The target was the PadR family transcriptional regulator from Thermosulfidibacter takaii.

Target sequence: MYSKRIYIKDRKMSGILNQSYLMTLWILGQLLERPLHGYEILQKVRREPMWANLNPGGLYRILRDMERKGLVISQWSLGGGPPKRVYMVTDFGGRWFVQQRDVLKEHIQFLNGLLKSMEGGE

Starting nanobody (VHH), numbered sequentially along the chain: QVQLQESGGGLVQPGGSLRLSCAASGSISNRNNMGWYRQTPGNQRELVATIFLFGVLKYADSLKGRFTISRENAENTVYLQMNSLKPEDTAIYYCKYEEWFGDFSAADYWGQGTQVTVSS

The two are predicted to dock like this:
């Protein structure tokens, strides 16, 4: 007979599954390649199935939060057209991004263990 | 201005190895990416590997594990170690240098390309 009690994973792991945290990392990864306009970021984010329905307000809230935390800077582009806000990763943002690699590896290892347990083998 | 000098291409047998190098000189910014792209006739250049800011690496998914990019910071030189080469790796390989400045200005530079031929 199996154990009578199956514990649901503690919400402490919700930080790694947090949409804001994951989207922040994903956006920083894009900005390490080059600065991007906010609309470009929106289009790139929406290509990911998990964010296909992201509304612009949600994205700009996250971008504002990232700037407040010092992960990015931004300025208005006055090129040939309507002004567009361009975002660039900061030195702090880049260092923070790389630091998160180890955090993600730890959480991935934990989730793999959880998945293995749910498959009834271990 | 930035000038790129590529080397290391050539003819190799399947399963062989080559090491490409690309040295950047001139007015080098401290915010730059360097990498390698490749192109076959009739197709657009495709990413092979790039070293972004802070040493962050990106590889084309199909090439991960066979190719390794590295960079010598003091000499602004990037290397592409290509192992287990296959005929489908035959292409012109281009070095790319991209830079950005704090005022959001940017510039891209491409090398002349170096031919890699993997013959059966």
């Amino acid at each position: 007979m199996y154990s009578k009690r199956i514990y649901i994973k503690d919400r402490k792991m919700s930080g790694i599954l947090n949409q804001s945290y994951l989207m922040t990392l994903w956006i920083l990864g894009q900005l390490l390649e080059r600065p991007l306009h906010g609309y470009e970021i929106l289009q790139k984010v929406r290509r990911e199935p998990m964010w296909a329905n992201l509304n612009p307000g949600g994205l700009y809230r996250i971008l504002r939060d990232m700037e407040r935390k010092g992960l990015v800077i931004s300025q208005w582009s006055l090129g040939g057209g309507p002004p567009k806000r361009v975002y660039m990763v900061t030195d702090f943002g880049g260092r923070w991004f790389v630091q998160q690699r180890d955090v993600l590896k730890e959480h991935i290892q934990f989730l793999n263990g959880l998945l293995k347990s749910m498959e009834g083998g271990e | 201005q930035v000038q790129l000098q590529e080397s290391g291409g050539g003819l190799v047998q399947p399963g062989g190895s080559l090491r490409l190098s690309c040295a950047a000189s001139g007015s080098i910014s401290n915010r730059n990416n360097m990498g390698w792209y490749r192109q076959t006739p009739g197709n657009q250049r495709e990413l092979v590997a790039t070293i972004f800011l802070f040493g962050v690496l990106k590889y084309a998914d199909s090439l991960k594990g066979r190719f390794t990019i590295s960079r010598e910071n003091a000499e602004n030189t990037v290397y592409l170690q290509m192992n287990s080469l296959k005929p489908e790796d035959t292409a012109i390989y281009y070095c790319k240098y991209e830079e950005w400045f704090g005022d959001f200005s940017a510039a891209d530079y491409w090398g002349q390309g170096t031919q890699v031929t993997v013959s059966s």

All structures and binding outcomes here were computed, and no measured affinities support them.

The first variant carried E99Q in the nanobody's CDR3, which strengthened the modelled interaction and became the running best. The starting design could not be placed on the target with confidence, so there were no earlier contacts to compare. The new glutamine made no consistent contact either. Removing a negative charge may have helped indirectly, but the contacts did not reveal a cause.

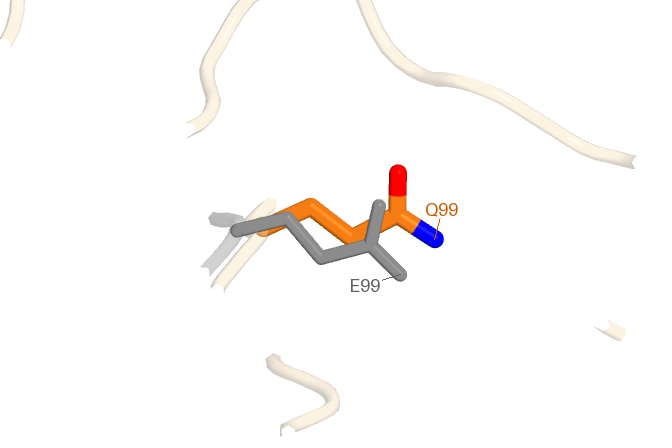
The E99Q swap, with the old side chain in gray and the new one in orange; target residues, blue in the close-ups, lie too far away to be drawn here. Each close-up shows one of several predicted models, with close polar atoms joined by dashes; the text follows the consensus of the predictions, so the two can differ.

F52Y, in CDR2, left the modelled interaction about as strong as before and was not kept. The phenylalanine had rested against target E33, and the tyrosine reached both E33 and its helical neighbor L32. Binder W100 also gained contact with E33. The hydroxyl-bearing ring thus appeared to be tolerated, although the wider contact brought no clear benefit.

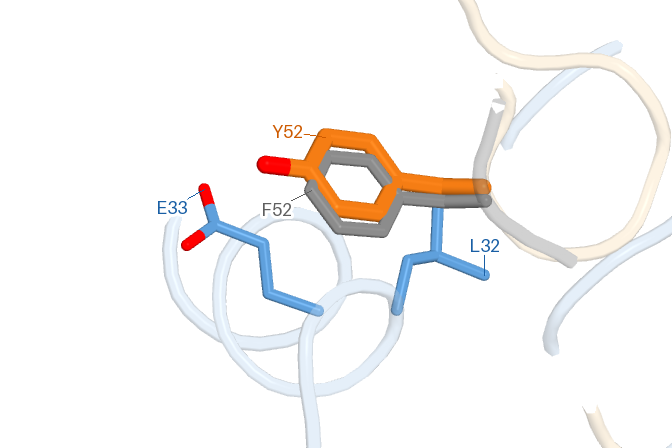
The F52Y swap beside target L32 and E33.

With A106V in CDR3, the modelled interaction grew stronger, and this variant became the running best. The alanine had no persistent partner, whereas the valine lay against P35 in a target loop. A branched nonpolar side chain suits the hydrocarbon face of a proline ring, and the added reach probably accounted for part of the gain. Elsewhere, binder F54 picked up contact with target R95, and binder W100 with target L32 and E33.

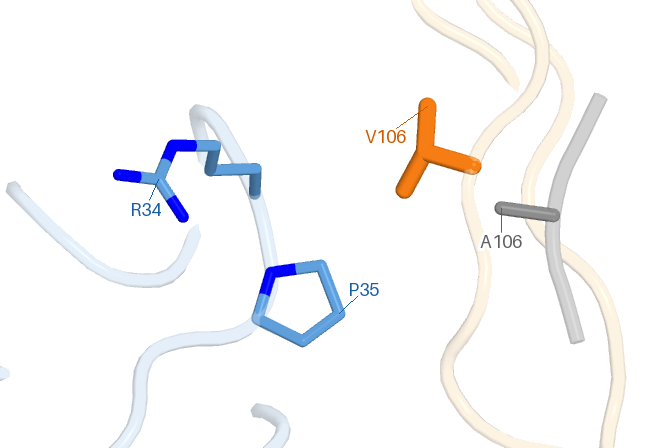
The A106V swap with target R34 and P35.

F52L, in CDR2, strengthened the modelled interaction and was carried forward. Where phenylalanine had touched only target E33, leucine also met L32, and binder K58 now settled against E33. Tyrosine had reached the same target residues without a gain, so contact with L32 was unlikely to be the whole explanation. The smaller, more flexible leucine may have fitted the helix better or left more room for the lysine.

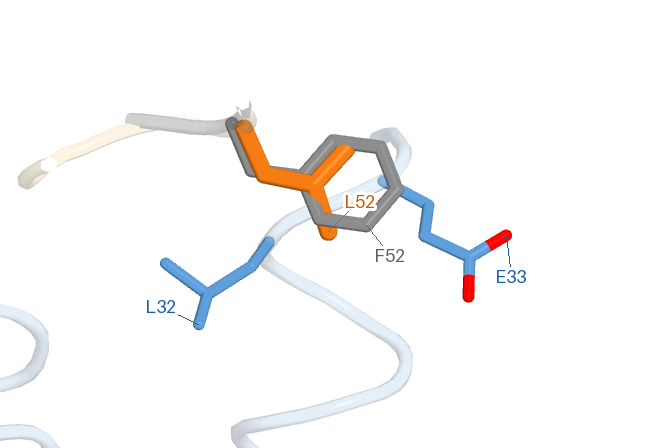
The F52L swap next to target L32 and E33.

The CDR2 swap K58E made the modelled interaction far weaker and was rejected. The lysine had lain along target E33 and formed a salt bridge with it. With glutamate in its place, the nanobody no longer had a reliable position on the target. Reversing the charge most likely turned an attraction into a repulsion between carboxylates.

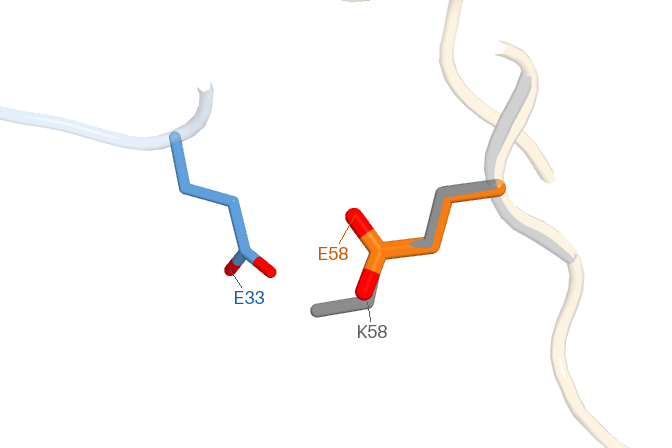
The K58E swap near target E33, with the variant superimposed on the earlier design's pose.

The next variant combined W100F/G102S in CDR3 and gave a stronger modelled interaction, replacing the running best. The tryptophan had spread over target L32, E33, R34, P35, M88 and V89, while the phenylalanine was confined to R34 and P35. Binder residue 102 only grazed target M88, whether as glycine or serine, and binder F54 lost its contact with target R95. These reduced contacts did not explain the gain. A smaller ring may have eased crowding, or serine may have stiffened the loop, but neither swap was tested alone.

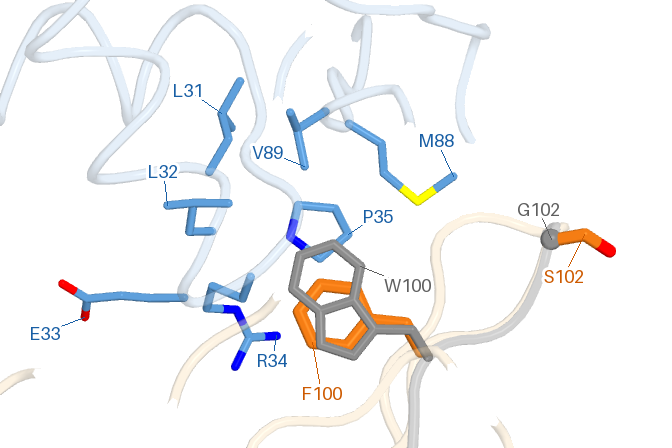
The W100F/G102S swaps with target L31, L32, E33, R34, P35, M88 and V89.

F104G, also in CDR3, weakened the modelled interaction and was dropped. The phenylalanine had covered a patch of target strands made up of I73, S74, Q75, V86, Y87 and M88. Glycine merely brushed P35, V86 and M88, and the backbone hydrogen bond between binder D103 and target Q75 disappeared. Removing the ring presumably left this partly hydrophobic surface uncovered and may also have loosened the binder loop.

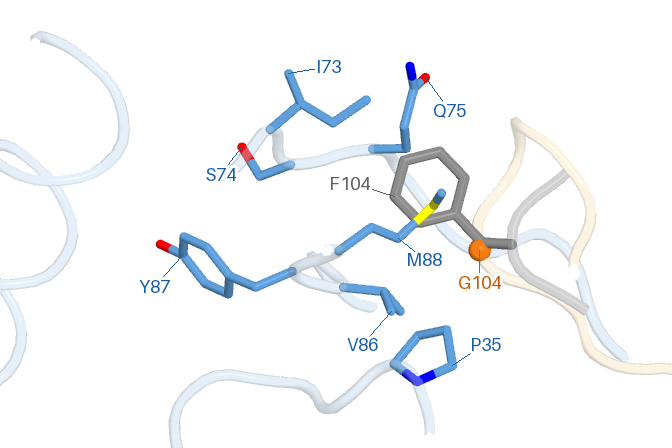
The F104G swap over target P35, I73 to Q75 and V86 to M88.

Pairing swaps in CDR1 and CDR3, R31H/F104L produced a far weaker modelled interaction, and the running best was unchanged. Binder R31 had formed a salt bridge with target D91 and a hydrogen bond to the backbone of target V89, while binder F104 had covered the strand patch. The variant yielded no trustworthy complex in which to trace new contacts. Histidine is shorter than arginine and mostly uncharged, and leucine lacks a broad flat ring, so either or both could have caused the loss.

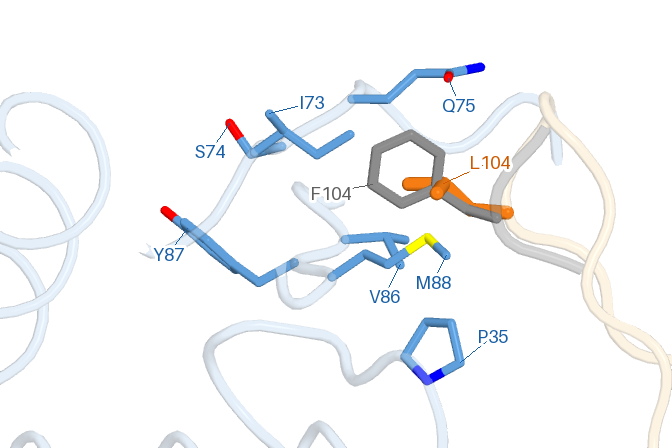
The F104L swap with target P35, I73 to Q75 and V86 to M88.

The modelled interaction became stronger with E98R/A107V in CDR3, and both swaps entered the running best. The glutamate had only skimmed target E33, whereas the arginine donated a hydrogen bond to that residue's backbone. This also removed a negative charge from beside an acidic residue, although it placed a positive one close to target R34. Neither alanine nor valine at binder position 107 made lasting contact. The contacts therefore pointed toward the arginine, but an indirect contribution from the valine could not be excluded.

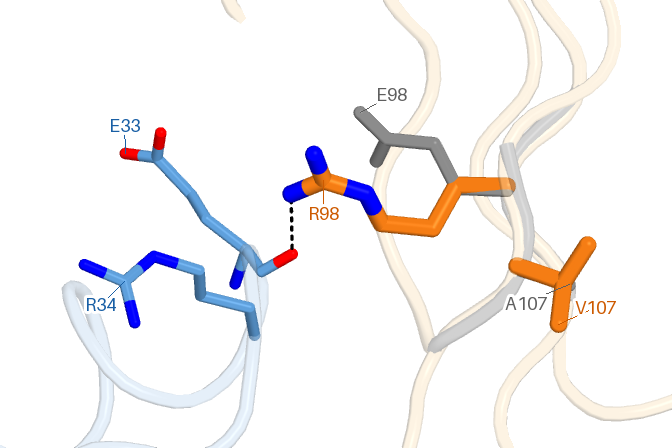
The E98R/A107V swaps with target E33 and R34.

F104Y made no appreciable difference to the modelled interaction and was not adopted. The tyrosine covered the same strand residues as the phenylalanine and added a hydrogen bond to the backbone of target S74. However, the backbone hydrogen bond between binder D103 and target Q75 was lost. The polar gain and loss may have offset each other, with the aromatic ring preserving the main contact.

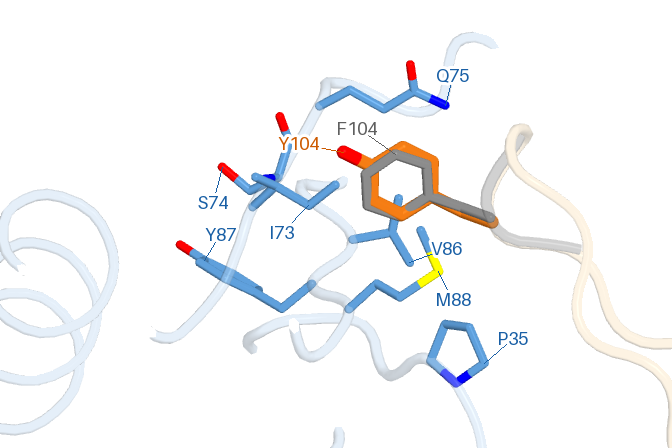
The F104Y swap against target P35, I73 to Q75 and V86 to M88.

After F100M in CDR3, the modelled interaction was essentially unchanged, so phenylalanine was retained. In the running best, that ring now touched target E33, R34 and P35, while the methionine kept only P35. This suggested that the position did not require an aromatic residue, and that nonpolar contact with the proline could suffice.

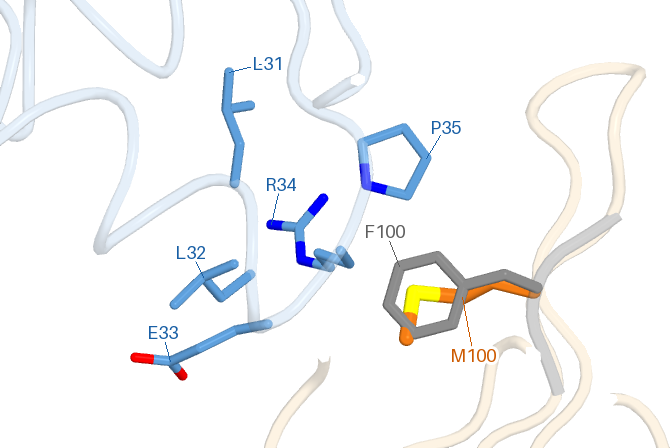
The F100M swap with target L31, L32, E33, R34 and P35.

R98L/F104G, both in CDR3, weakened the modelled interaction sharply and was discarded. Leucine could not reproduce the arginine's hydrogen bond to the backbone of target E33, and it made only glancing contact with E33 and R34. Glycine again gave up most of the strand patch, and binder D103 lost its bond to target Q75. The drop exceeded that seen with F104G alone, which hinted at a role for binder R98, although that earlier variant had been built on a different running best.

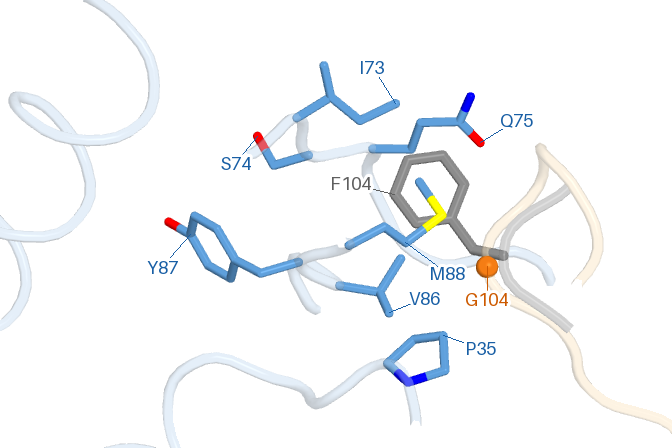
The F104G swap with target P35, I73 to Q75 and V86 to M88.

The modelled interaction held roughly steady with K58R in CDR2, and the lysine stayed. Arginine preserved the salt bridge with target E33 but did not lie as closely along that residue. Taken with the result for glutamate, this indicated that positive charge probably mattered more here than the exact shape of the side chain.

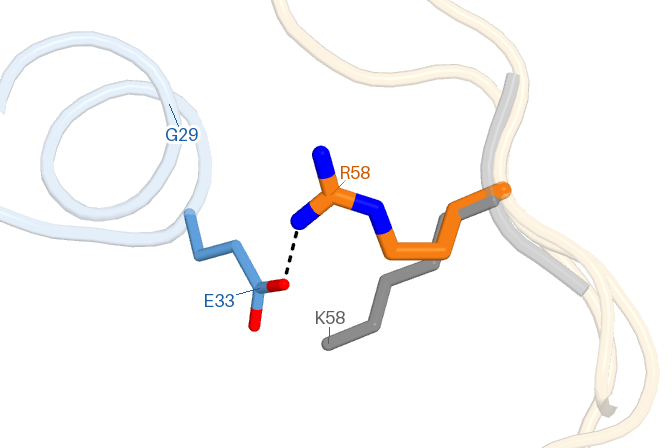
The K58R swap near target G29 and E33.

N33Q, in CDR1, gave a weaker modelled interaction and was set aside. The asparagine had hydrogen-bonded to the backbone of target L32 and E33. Glutamine kept those bonds and added nonpolar contact with target E33, while binder F104 gained contact with target P35. The contacts alone did not account for the decline. One possibility was that the longer side chain could make the same bonds only with some strain or crowding.

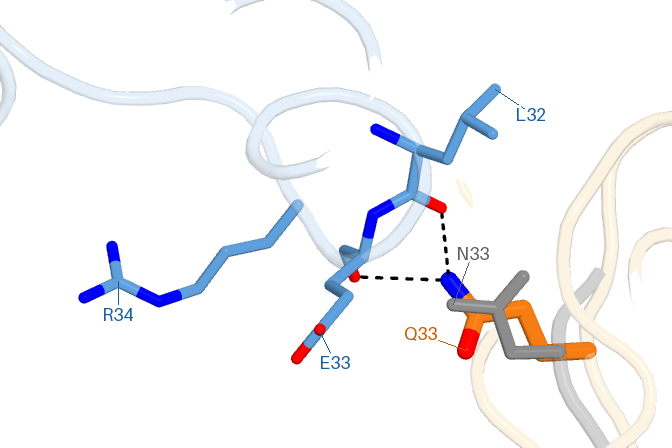
The N33Q swap with target L32, E33 and R34.

The CDR3 pair R98Y/F104A weakened the modelled interaction, and neither swap was kept. Tyrosine leaned against target R34 but lacked the arginine's hydrogen bond to the E33 backbone. Alanine retained target V86 and M88 and gave up the rest of the strand patch, and binder L53 lost contact with target L32. Both swaps removed interactions, so the cost could not be assigned to either one.

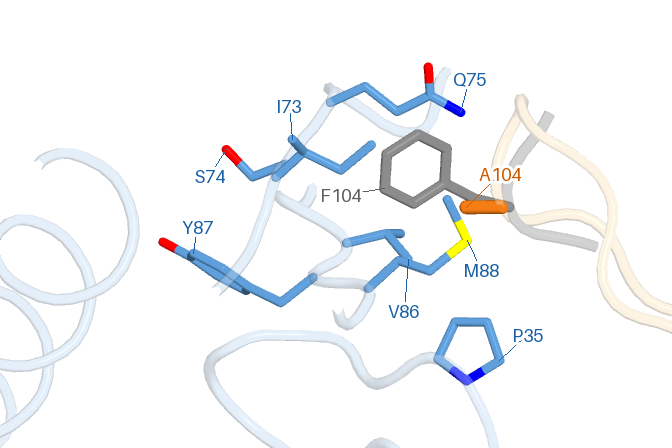
The F104A swap over target P35, I73 to Q75 and V86 to M88.

The best design overall was the variant that introduced E98R/A107V, and it differed from the start by F52L/E98R/E99Q/W100F/G102S/A106V/A107V. Its modelled interaction was far stronger than that of the starting nanobody, and its interface was predicted with confidence.

Final sequence: QVQLQESGGGLVQPGGSLRLSCAASGSISNRNNMGWYRQTPGNQRELVATILLFGVLKYADSLKGRFTISRENAENTVYLQMNSLKPEDTAIYYCKYRQFFSDFSVVDYWGQGTQVTVSS

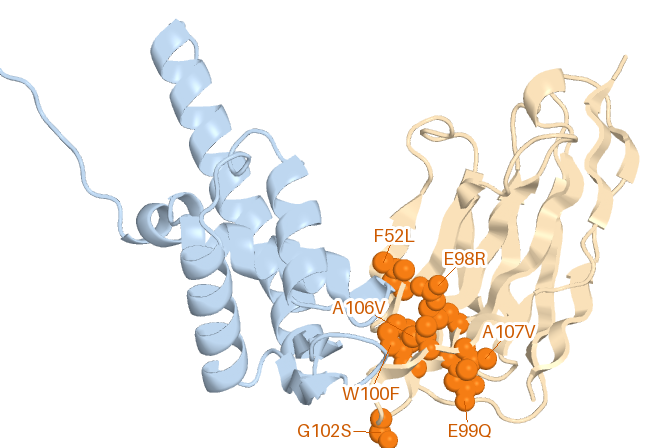
The whole final complex, with the target in pale blue, the nanobody in pale orange and the side chains that differ from the start as orange spheres.

The predictions favored a binder that surrounded target L32 and E33 with complementary side chains. On the polar side, this meant a lysine or arginine at binder position 58 for the salt bridge, a short asparagine at 33 for backbone hydrogen bonds, and probably an arginine at 98. On the nonpolar side, leucine was preferred over an aromatic ring at binder position 52, and it joined binder L53, F54 and V56 around target L32. The last three were never varied, so their roles rested on contacts alone.

Beyond that helix, the predictions favored an aromatic ring, phenylalanine or tyrosine, at binder position 104 to cover the target strands around I73 and M88. Target P35 was well served by valine at binder position 106 and phenylalanine or methionine at 100. Binder R31, paired with target D91, appeared worth keeping, though it was never changed alone, and glutamine was preferred over glutamate at binder position 99. The changes to avoid were a negative charge facing target E33, a longer amide at binder position 33 and loss of the ring at 104. Additional contacts did not by themselves ensure a stronger modelled interaction.